Side-chain swaps in a minibinder against a Cytophagales antitoxin domain protein

The starting design is a 71-residue minibinder of three helices, which sets its first and third helices against a largely helical patch of its target, an antitoxin Xre/MbcA/ParS-like toxin-binding domain-containing protein from Cytophagales. All the structures here are computed, and so is every verdict on whether a change helps binding, harms it or leaves it alone; nothing was measured.

Target sequence: MKEQSQSTPNLLNEPAVMYGHTNYYSLAEHDISKNYIKAILEVSKLSLNELMAIIPISIDTYKRKTEFNPPVTEKILEIEEVYRTGLNAFGEGFHTWMATENVAMGGIIPKKLLSNSFGVRKLLDEIGRMEHGVLA

Starting design: SEEEKEEEIKKLIKYLMGALMIGASQGEKNLEELMKKLFKQYIKENKLKLSEEEEKYVEDRIDSFIEALEN

Predicted complex (target, then binder):
């Protein structure tokens, strides 16, 4: 068993969760630090205002606190999964795709789908379709 | 080396996919023509040498991607 420092099992502090691993579900029950959230803002290139439209807390709450409850964790992990998956598959053009009105999707801006879990699932399905093509 | 070539092809594929994502988002009507133009430009600017088999692999991957973008 480990005898060195134990990660705080109730708090996600750094994006230690790596690409290609599928345990986001288990991590969603943890609290999350502001440092983790800032790292995800860098990965996603979302502005703070865009993030505040997605997560279930006010900007005043975000400014006051350094740690946040699982509903915030869940949204941040969803955002991380979308962007890490898309950037790994398509590179930096993925940021442009997420930010641009998409005619094939009926004129929506894909990152607007981050606001709820059904939209996140649609994004992940689209990423998979685009990565493997219609024949996949 | 074989590993360096594999990495170069991955970079090319990611570049083409990213550029085609931008084109599709902007309503580009002929993504296949855009892909062929960008492919030739990338090869020329990066002095990349691909065999016929490697070119076909890249084109097949990108054709599948274009299908997914358009459908």
């Amino acid at each position: 068993m480990k005898e060195q420092s134990q990660s705080t099992p109730n708090l996600l502090n750094e994006p230690a969760v790596m690409y290609g691993h599928t345990n986001y579900y288990s991590l969603a029950e943890h609290d999350i630090s502001k440092n983790y959230i800032k790292a995800i803002l860098e990965v996603s290139k979302l502005s703070l205002n865009e993030l505040m439209a997605i997560i279930p807390i006010s900007i005043d709450t975000y400014k006051r606190k350094t740690e946040f409850n699982p509903p915030v964790t869940e949204k941040i992990l969803e955002i991380e999964e979308v962007y890490r998956t898309g950037l790994n598959a398509f590179g930096e053009g993925f940021h442009t795709w997420m930010a641009t009105e998409n005619v094939a999707m009926g004129g929506i801006i894909p990152k607007k789908l981050l606001s709820n879990s059904f939209g996140v699932r649609k994004l992940l399905d689209e990423i998979g379709r685009m990565e493997h093509g219609v024949l996949a | 080396s074989e590993e360096e070539k594999e990495e170069e092809i991955k970079k090319l594929i990611k570049y083409l996919m990213g550029a085609l994502m931008i084109g599709a988002s902007q309503g580009e009507k002929n993504l296949e023509e855009l892909m062929k133009k960008l492919f030739k430009q990338y090869i020329k600017e990066n002095k990349l040498k691909l065999s016929e088999e490697e070119e076909k692999y890249v084109e097949d991957r990108i054709d599948s991607f274009i299908e997914a973008l358009e459908n």

Along the binder's helix 1, Lys14 hydrogen-bonds to the backbone of target Asn88 and lies against Phe90, which Met17 also touches. The binder's Met21 reaches into a hydrophobic cluster formed by target Phe90, Phe94, Trp97 and Met130, while Ile22 and Ser25 rest on target Thr96 and Thr100, respectively. From helix 3, Phe65 meets target Phe90 and Met130. The binder's Ala68 and Leu69 also lean on Met130, and the backbone of Ala68 accepts a hydrogen bond from target Arg129. Each variant is made from the running best, initially this design, and compared with it. Swaps always refer to binder positions.

1. G18Q+A68Y ranks worse than the starting design. Gly18 in helix 1 only grazes target Phe90 and Gly93, while Ala68 in helix 3 sits against Met130. The variant cannot be placed on the target with confidence, so its new contacts are unknown. Both swaps put a much larger side chain where the two proteins come close, which makes crowding a reasonable guess, though either swap could be responsible.

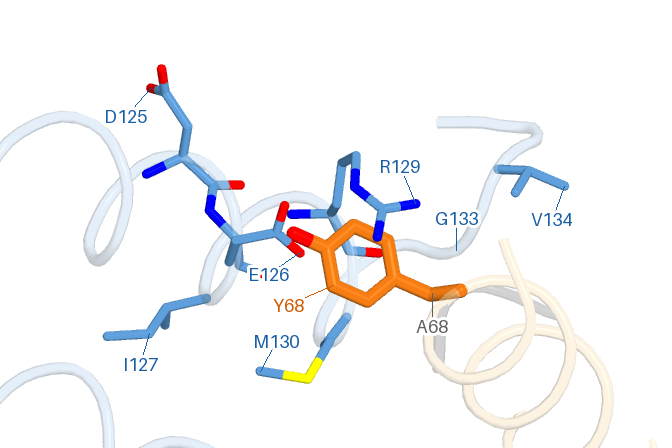
A68Y, laid onto the earlier design's pose, near target Glu126, Arg129, Met130, Gly133 and Val134, with the old side chain gray, the new one orange and target residues blue, as in all close-ups. In every panel, a dashed line is a polar contact in that particular model; the text counts only contacts that most of the models share.

2. With F65W alone, predicted affinity is lower. The binder's Phe65 lies against target Phe90 and Met130, a natural setting for a plain aromatic ring. Tryptophan keeps the aromatic character but adds a second ring and a polar NH, and the model no longer finds a reliable binding mode. The likely reading is that the shape of the side chain matters here as well as its hydrophobicity.

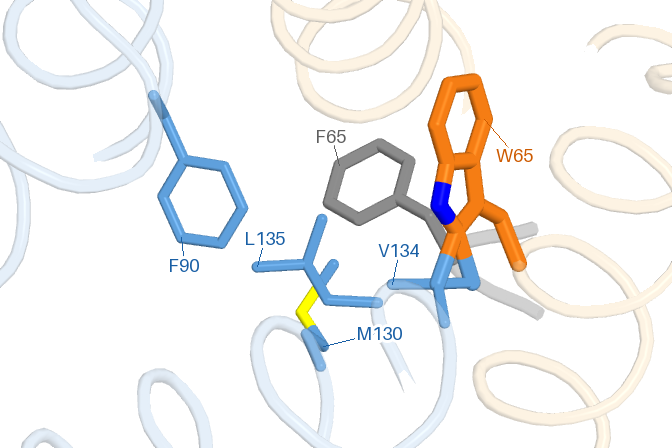
F65W beside target Phe90, Met130, Val134 and Leu135.

3. S25L is expected to reduce affinity. Ser25, toward the end of the binder's helix 1, touches Thr100 in a target loop. Leucine removes the hydroxyl and adds a branched, nonpolar side chain, leaving the placement of the binder uncertain. This edge of the site may offer too little room, or be too polar, for such a residue.

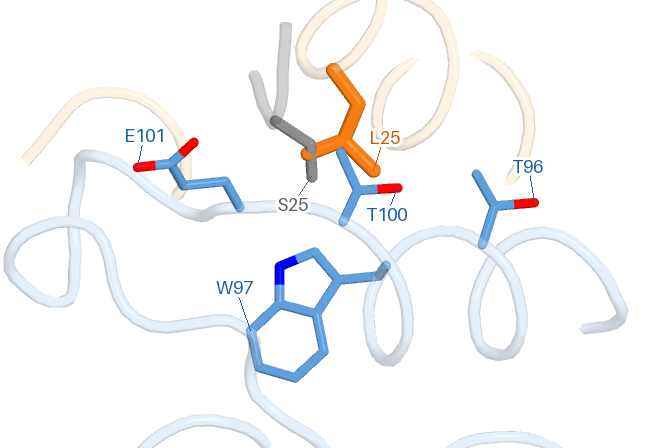
S25L with target Thr96, Trp97, Thr100 and Glu101.

4. The modelled interaction gets weaker with K14E+E67S+A68S. The binder's Lys14 donates a hydrogen bond to the backbone of target Asn88, which a glutamate carboxylate cannot do. In helix 3, Ala68 becomes polar right beside target Met130, while Glu67 has no lasting contact to lose. The changes at 14 and 68 are thus the likelier culprits, but no dependable complex emerges and their effects cannot be separated.

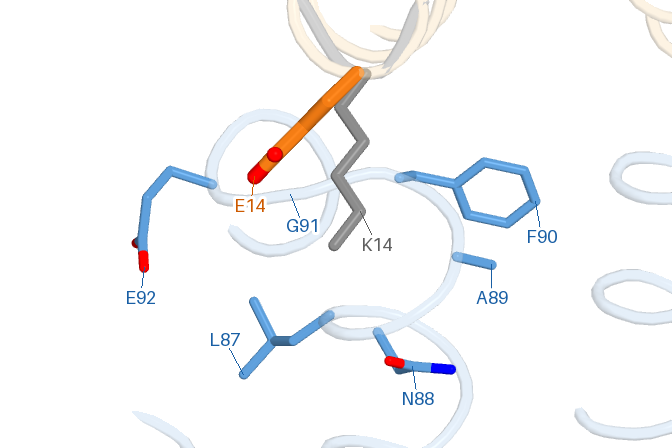
K14E, laid onto the earlier design's pose, near target Asn88, Phe90, Gly91 and Glu92.

5. L69E ranks worse than the running best. Leu69 in the binder's helix 3 makes a hydrophobic contact with target Met130, and the swap substitutes a charged group of broadly similar size. The resulting pose is too uncertain to read. A carboxylate is costly to strip of water without a partner, which plausibly explains why it fares badly next to this nonpolar surface.

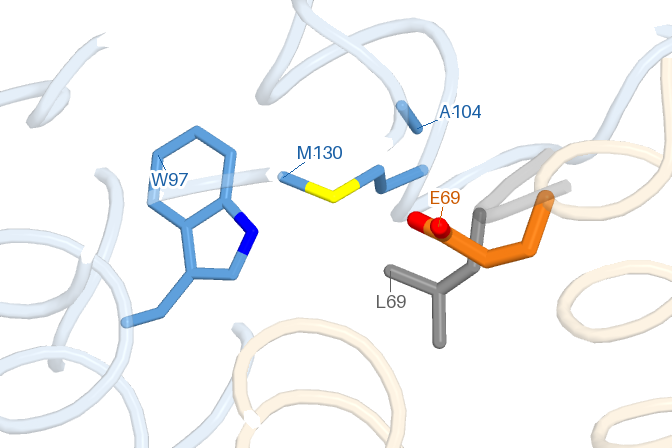
L69E, laid onto the earlier design's pose, with target Trp97, Ala104 and Met130.

6. For K14L+S64N, predicted affinity is lower. Leucine could in principle mimic the contact between the aliphatic stem of the binder's Lys14 and target Phe90, but it has no amine to offer the Asn88 backbone. Ser64 in helix 3 only brushes target Gly133 and Val134. Again the binder has no trustworthy placement. Both variants that remove the lysine have now lost ground, which hints that its hydrogen bond matters, although each carries other swaps.

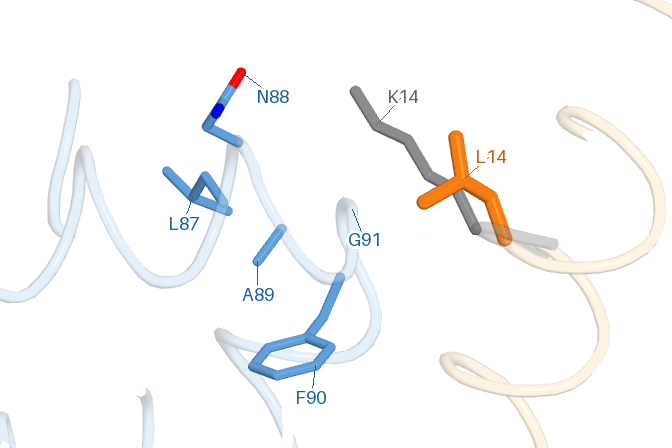
K14L next to target Leu87, Asn88, Ala89, Phe90 and Gly91.

7. I22V+I43L+S64K ranks far better and becomes the running best. Where the binder's Ile22 touched only target Thr96, the smaller Val22 rests against both Thr96 and Trp97. A turn further along, the binder's Ser25 gains a hydrogen bond to target Asn102. Position 43 in helix 2 stays out of the interface, and Lys64 makes only glancing contact with target Gly133. It is tempting to infer that trimming one carbon from position 22 lets helix 1 settle more snugly, but the three swaps arrive together and the credit belongs to the set.

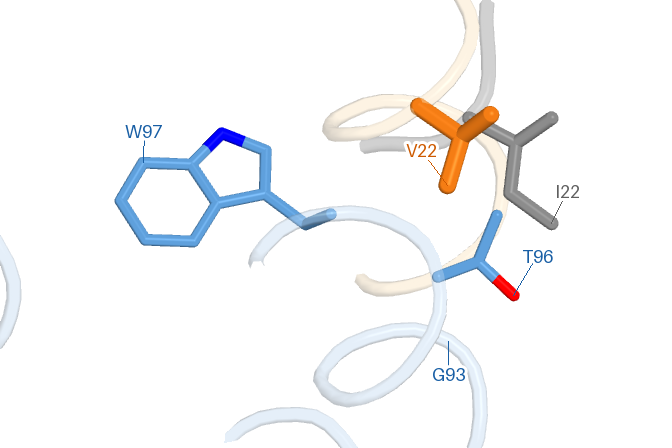
I22V with target Gly93, Thr96 and Trp97.

8. A68V is expected to enhance affinity by a wide margin, and it is carried forward. In the design from variant 7, the binder's Ala68 keeps its backbone hydrogen bond to target Arg129 but no longer lies against Met130. Valine preserves that bond and reaches Met130, while the neighboring binder residue Leu69 gives up its own contact with the methionine. Since this is a lone swap, the gain can be assigned to it. A compact hydrophobic branch seems to fill the space well, where tyrosine in variant 1 may have been too large and serine in variant 4 too polar.

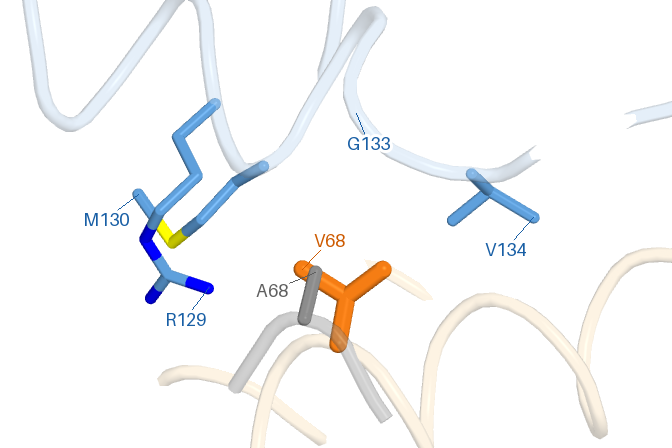
A68V beside target Arg129, Met130, Gly133 and Val134.

9. With S25E+Q26M, the modelled interaction gets much weaker. By this stage the binder's Ser25 is well anchored: it hydrogen-bonds to target Trp97 and Asn102, nestles against Asn102, and joins its main chain to that of Val103 through another hydrogen bond. Its neighbor Gln26 lies on target Thr100. The variant has no well-defined position on the target. A longer, charged glutamate probably cannot reproduce the short-range geometry of the serine, though the methionine may share the blame.

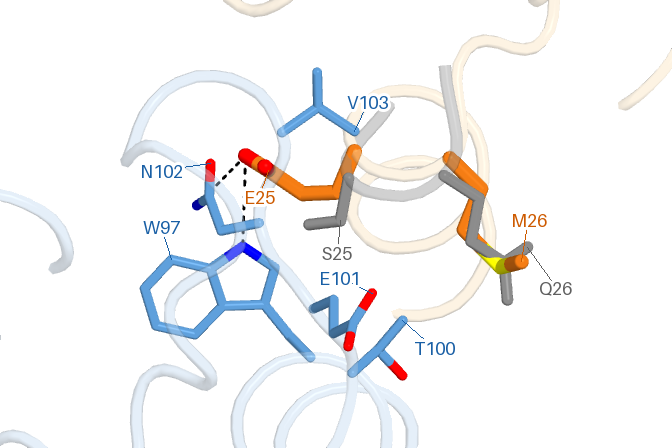
S25E+Q26M along target Trp97, Thr100, Glu101, Asn102 and Val103.

10. M21W+V22I ranks far worse. The binder's Met21 lies at the heart of the interface among target Phe90, Trp97 and Met130, where a slim, flexible chain can adapt to its neighbors and a rigid indole may not. The second swap undoes I22V, replacing the valine that touches target Thr96 and Trp97. The model cannot settle on a complex. Added bulk on this face of helix 1 is a plausible cause, but neither swap is tested alone.

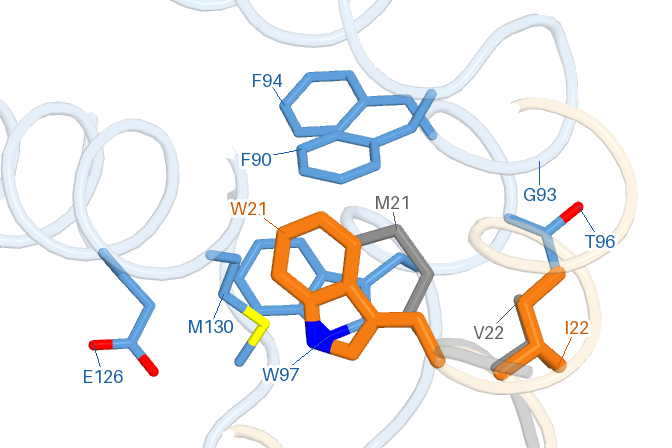
M21W+V22I among target Phe90, Phe94, Thr96, Trp97 and Met130.

11. Predicted affinity is higher with Q26K+E45K, which takes over as the running best. The binder's Lys26 rests on target Thr100 just as the glutamine did, and position 45 in helix 2 is away from the target in both designs. The contacts therefore do not explain the gain. Both swaps make an acidic binder less negative, and target Glu101 follows Thr100 in the loop, so an electrostatic benefit is conceivable, but no new salt bridge appears.

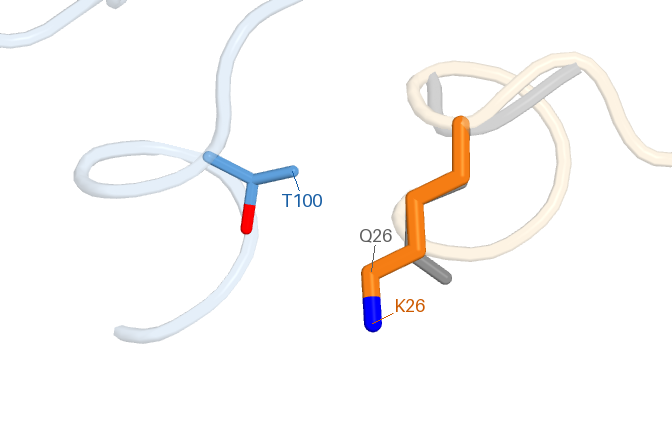
Q26K next to target Thr100.

12. R61M+F65W is expected to reduce affinity sharply. Phe65 of the binder now spans target Phe90, Met130 and Val134, whereas Trp65 keeps only Val134. The binder's Val68 also loses both its hydrogen bond to target Arg129 and its contact with Met130. At position 61, methionine loses the light touch that arginine had on target Val134 and Leu135. As F65W also did poorly by itself in variant 2, the indole is the main suspect, apparently unseating this end of helix 3.

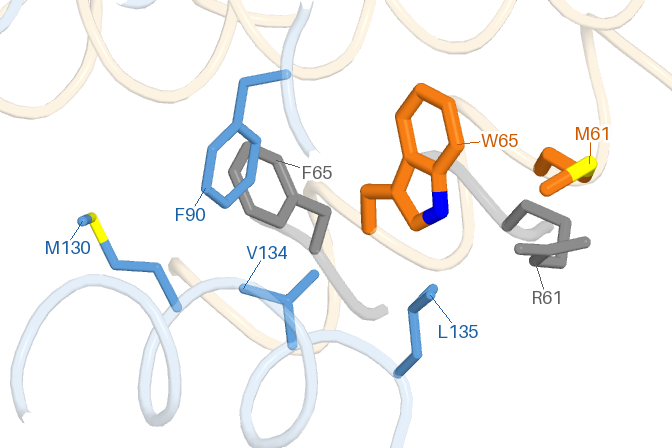
R61M+F65W with target Phe90, Met130, Val134 and Leu135.

13. K44E+K49E+R61K ranks about level with the running best and is not kept. The binder's positions 44, in helix 2, and 49, in the following loop, make no persistent contact with the target before or after their charges are reversed. Lys61 still skims target Val134, and the binder's Met17 loses its contact with that residue at no evident cost. This indifference to added negative charge argues against overall charge as a simple explanation for variant 11.

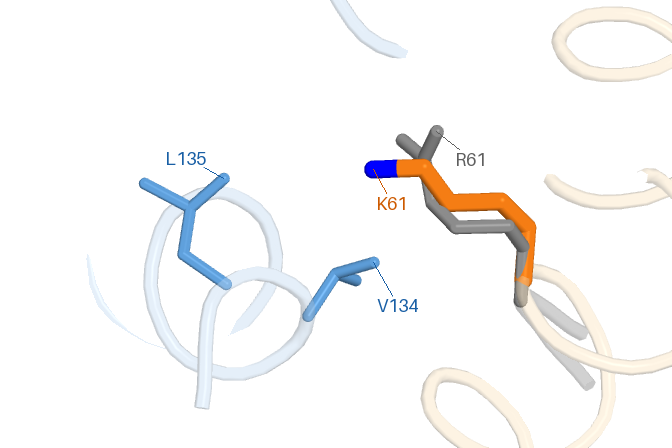
R61K near target Val134 and Leu135.

14. On its own, R61K leaves predicted affinity essentially unchanged. The binder's Arg61 sits at the rim of the interface, just within reach of target Val134 and Leu135, and lysine retains a faint contact with Val134. One long, positive side chain appears to serve as well as the other, so the arginine stays.

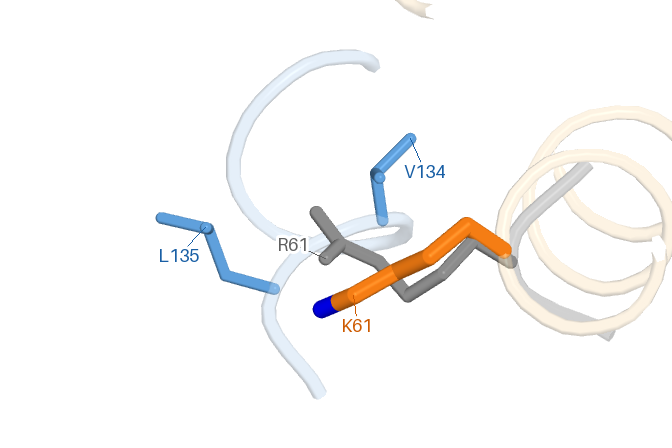
R61K alone, with target Val134 and Leu135.

15. The modelled interaction is about as strong with R61K+E67K as without. This time the binder's Lys61 brushes both target Val134 and Leu135, as the arginine does. Position 67 is flanked by interface residues on helix 3, yet neither glutamate nor lysine engages the target there, which presumably is why the charge reversal passes unnoticed. The running best stands.

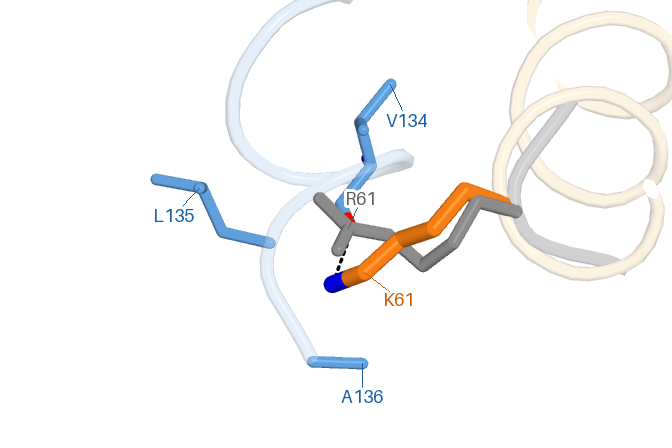
R61K with target Val134, Leu135 and Ala136.

16. K44E by itself ranks much the same as the running best and is set aside. Neither side chain at this helix 2 position of the binder reaches the target. Together with variant 14, this suggests that the flat result of variant 13 reflects individually neutral swaps more than large effects that cancel.

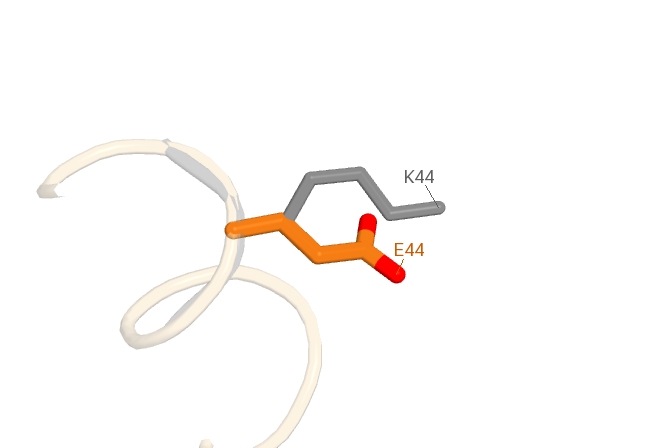
K44E, with no target residue close enough to be drawn.

17. E33K+S51T+R61K is expected neither to enhance nor to reduce affinity appreciably. The binder's positions 33, in helix 2, and 51, in a loop, stay clear of the target. Lys61 here forms a hydrogen bond to the backbone of target Val134, yet that earns no advance on the running best. The bond is absent from the other R61K variants, and an exposed bond at the rim may be worth little more than the bonds to water it replaces.

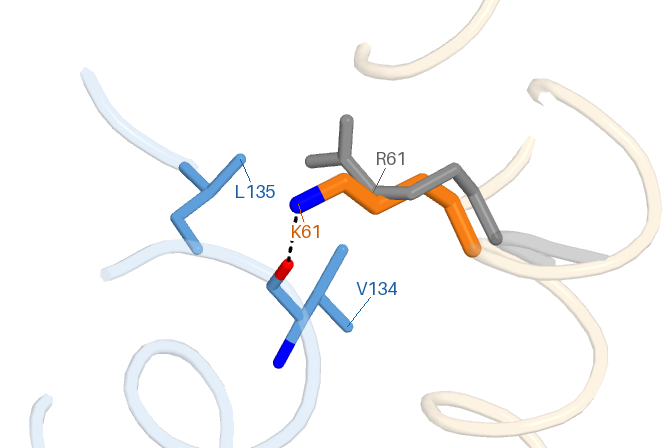
R61K in this variant, beside target Val134 and Leu135.

18. Predicted affinity is much lower for K14R+K64Y+F65Y. On helix 1, Arg14 preserves the hydrogen bond to the backbone of target Asn88 and spreads over Ala89, Phe90 and Gly91, while the binder's Met21 picks up target Phe94 and Met17 loses Val134. On helix 3, Tyr64 drops the contact that lysine made with target Ala136. Tyr65 leaves the Phe90, Met130 and Val134 patch, only grazing Met130 and Glu131, and the binder's Val68 comes off Met130. A hydroxyl on the ring at 65 may be as awkward in this nonpolar spot as the indole was, although three simultaneous swaps leave that unproven.

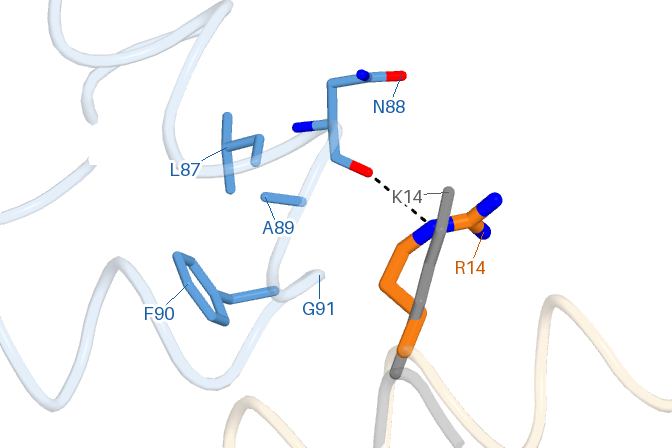
K14R with target Asn88, Ala89, Phe90 and Gly91.

19. S25P ranks far worse than the running best. Proline touches target Thr100 but loses the serine's hydrogen bonds to Trp97, Asn102 and Val103. The effects spread: the binder's Val22 leaves target Trp97 and Val68 loses its bond to Arg129, and new contacts from Lys14 to target Phe90 and from Met21 to Phe94 do not compensate. Proline has neither a hydroxyl nor a backbone NH, and it tends to distort helices. Taken with the leucine and glutamate results, this points to a need for a small hydrogen-bonding residue at 25.

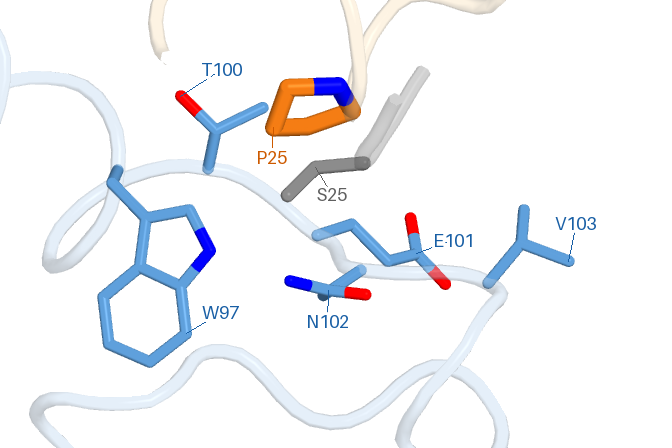
S25P with target Trp97, Thr100, Glu101, Asn102 and Val103.

The best design overall is variant 11, which carries I22V+Q26K+I43L+E45K+S64K+A68V. It ranks far better than the starting design, and its interface is predicted with confidence.

Final design: SEEEKEEEIKKLIKYLMGALMVGASKGEKNLEELMKKLFKQYLKKNKLKLSEEEEKYVEDRIDKFIEVLEN

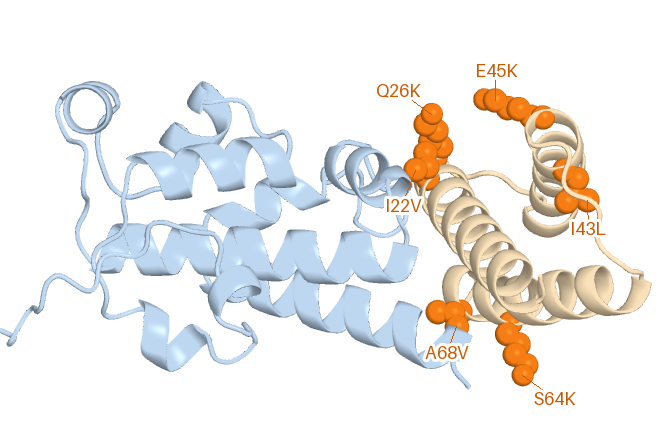
The whole final complex, with the target pale blue, the binder pale orange and the side chains that differ from the start shown as orange spheres.

The predictions favor a binder that covers the target's hydrophobic patch of Phe90, Trp97, Met130 and Val134 with closely fitted side chains. On the binder, that means flexible methionines at 17 and 21, an unsubstituted phenyl ring at 65, and small branched residues at 22 and 68. Valine at 68 is the clearest single gain, lying against target Arg129, Met130 and Gly133 while its backbone holds Arg129. Around this core, the models favor polar anchors: serine at 25 for target Trp97, Asn102 and Val103, and probably a long hydrogen-bond donor such as lysine at 14 for the Asn88 backbone. Lysines at 26 and 64, resting on target Thr100 and Ala136, belong to improved variants, though their individual contributions are unknown.

The predictions disfavor tryptophan at 65, leucine or proline at 25, and glutamate at 69. Less certainly, because other swaps came along, they disfavor tyrosine at 65, glutamate at 25, extra bulk at 18 and 21, tyrosine or serine at 68, and glutamate or leucine at 14. Arginine and lysine look interchangeable at 61, and the swaps tried at 33, 44, 49, 51 and 67 leave predicted affinity about where it was, so the more promising place to work is the fit of helices 1 and 3 against the target.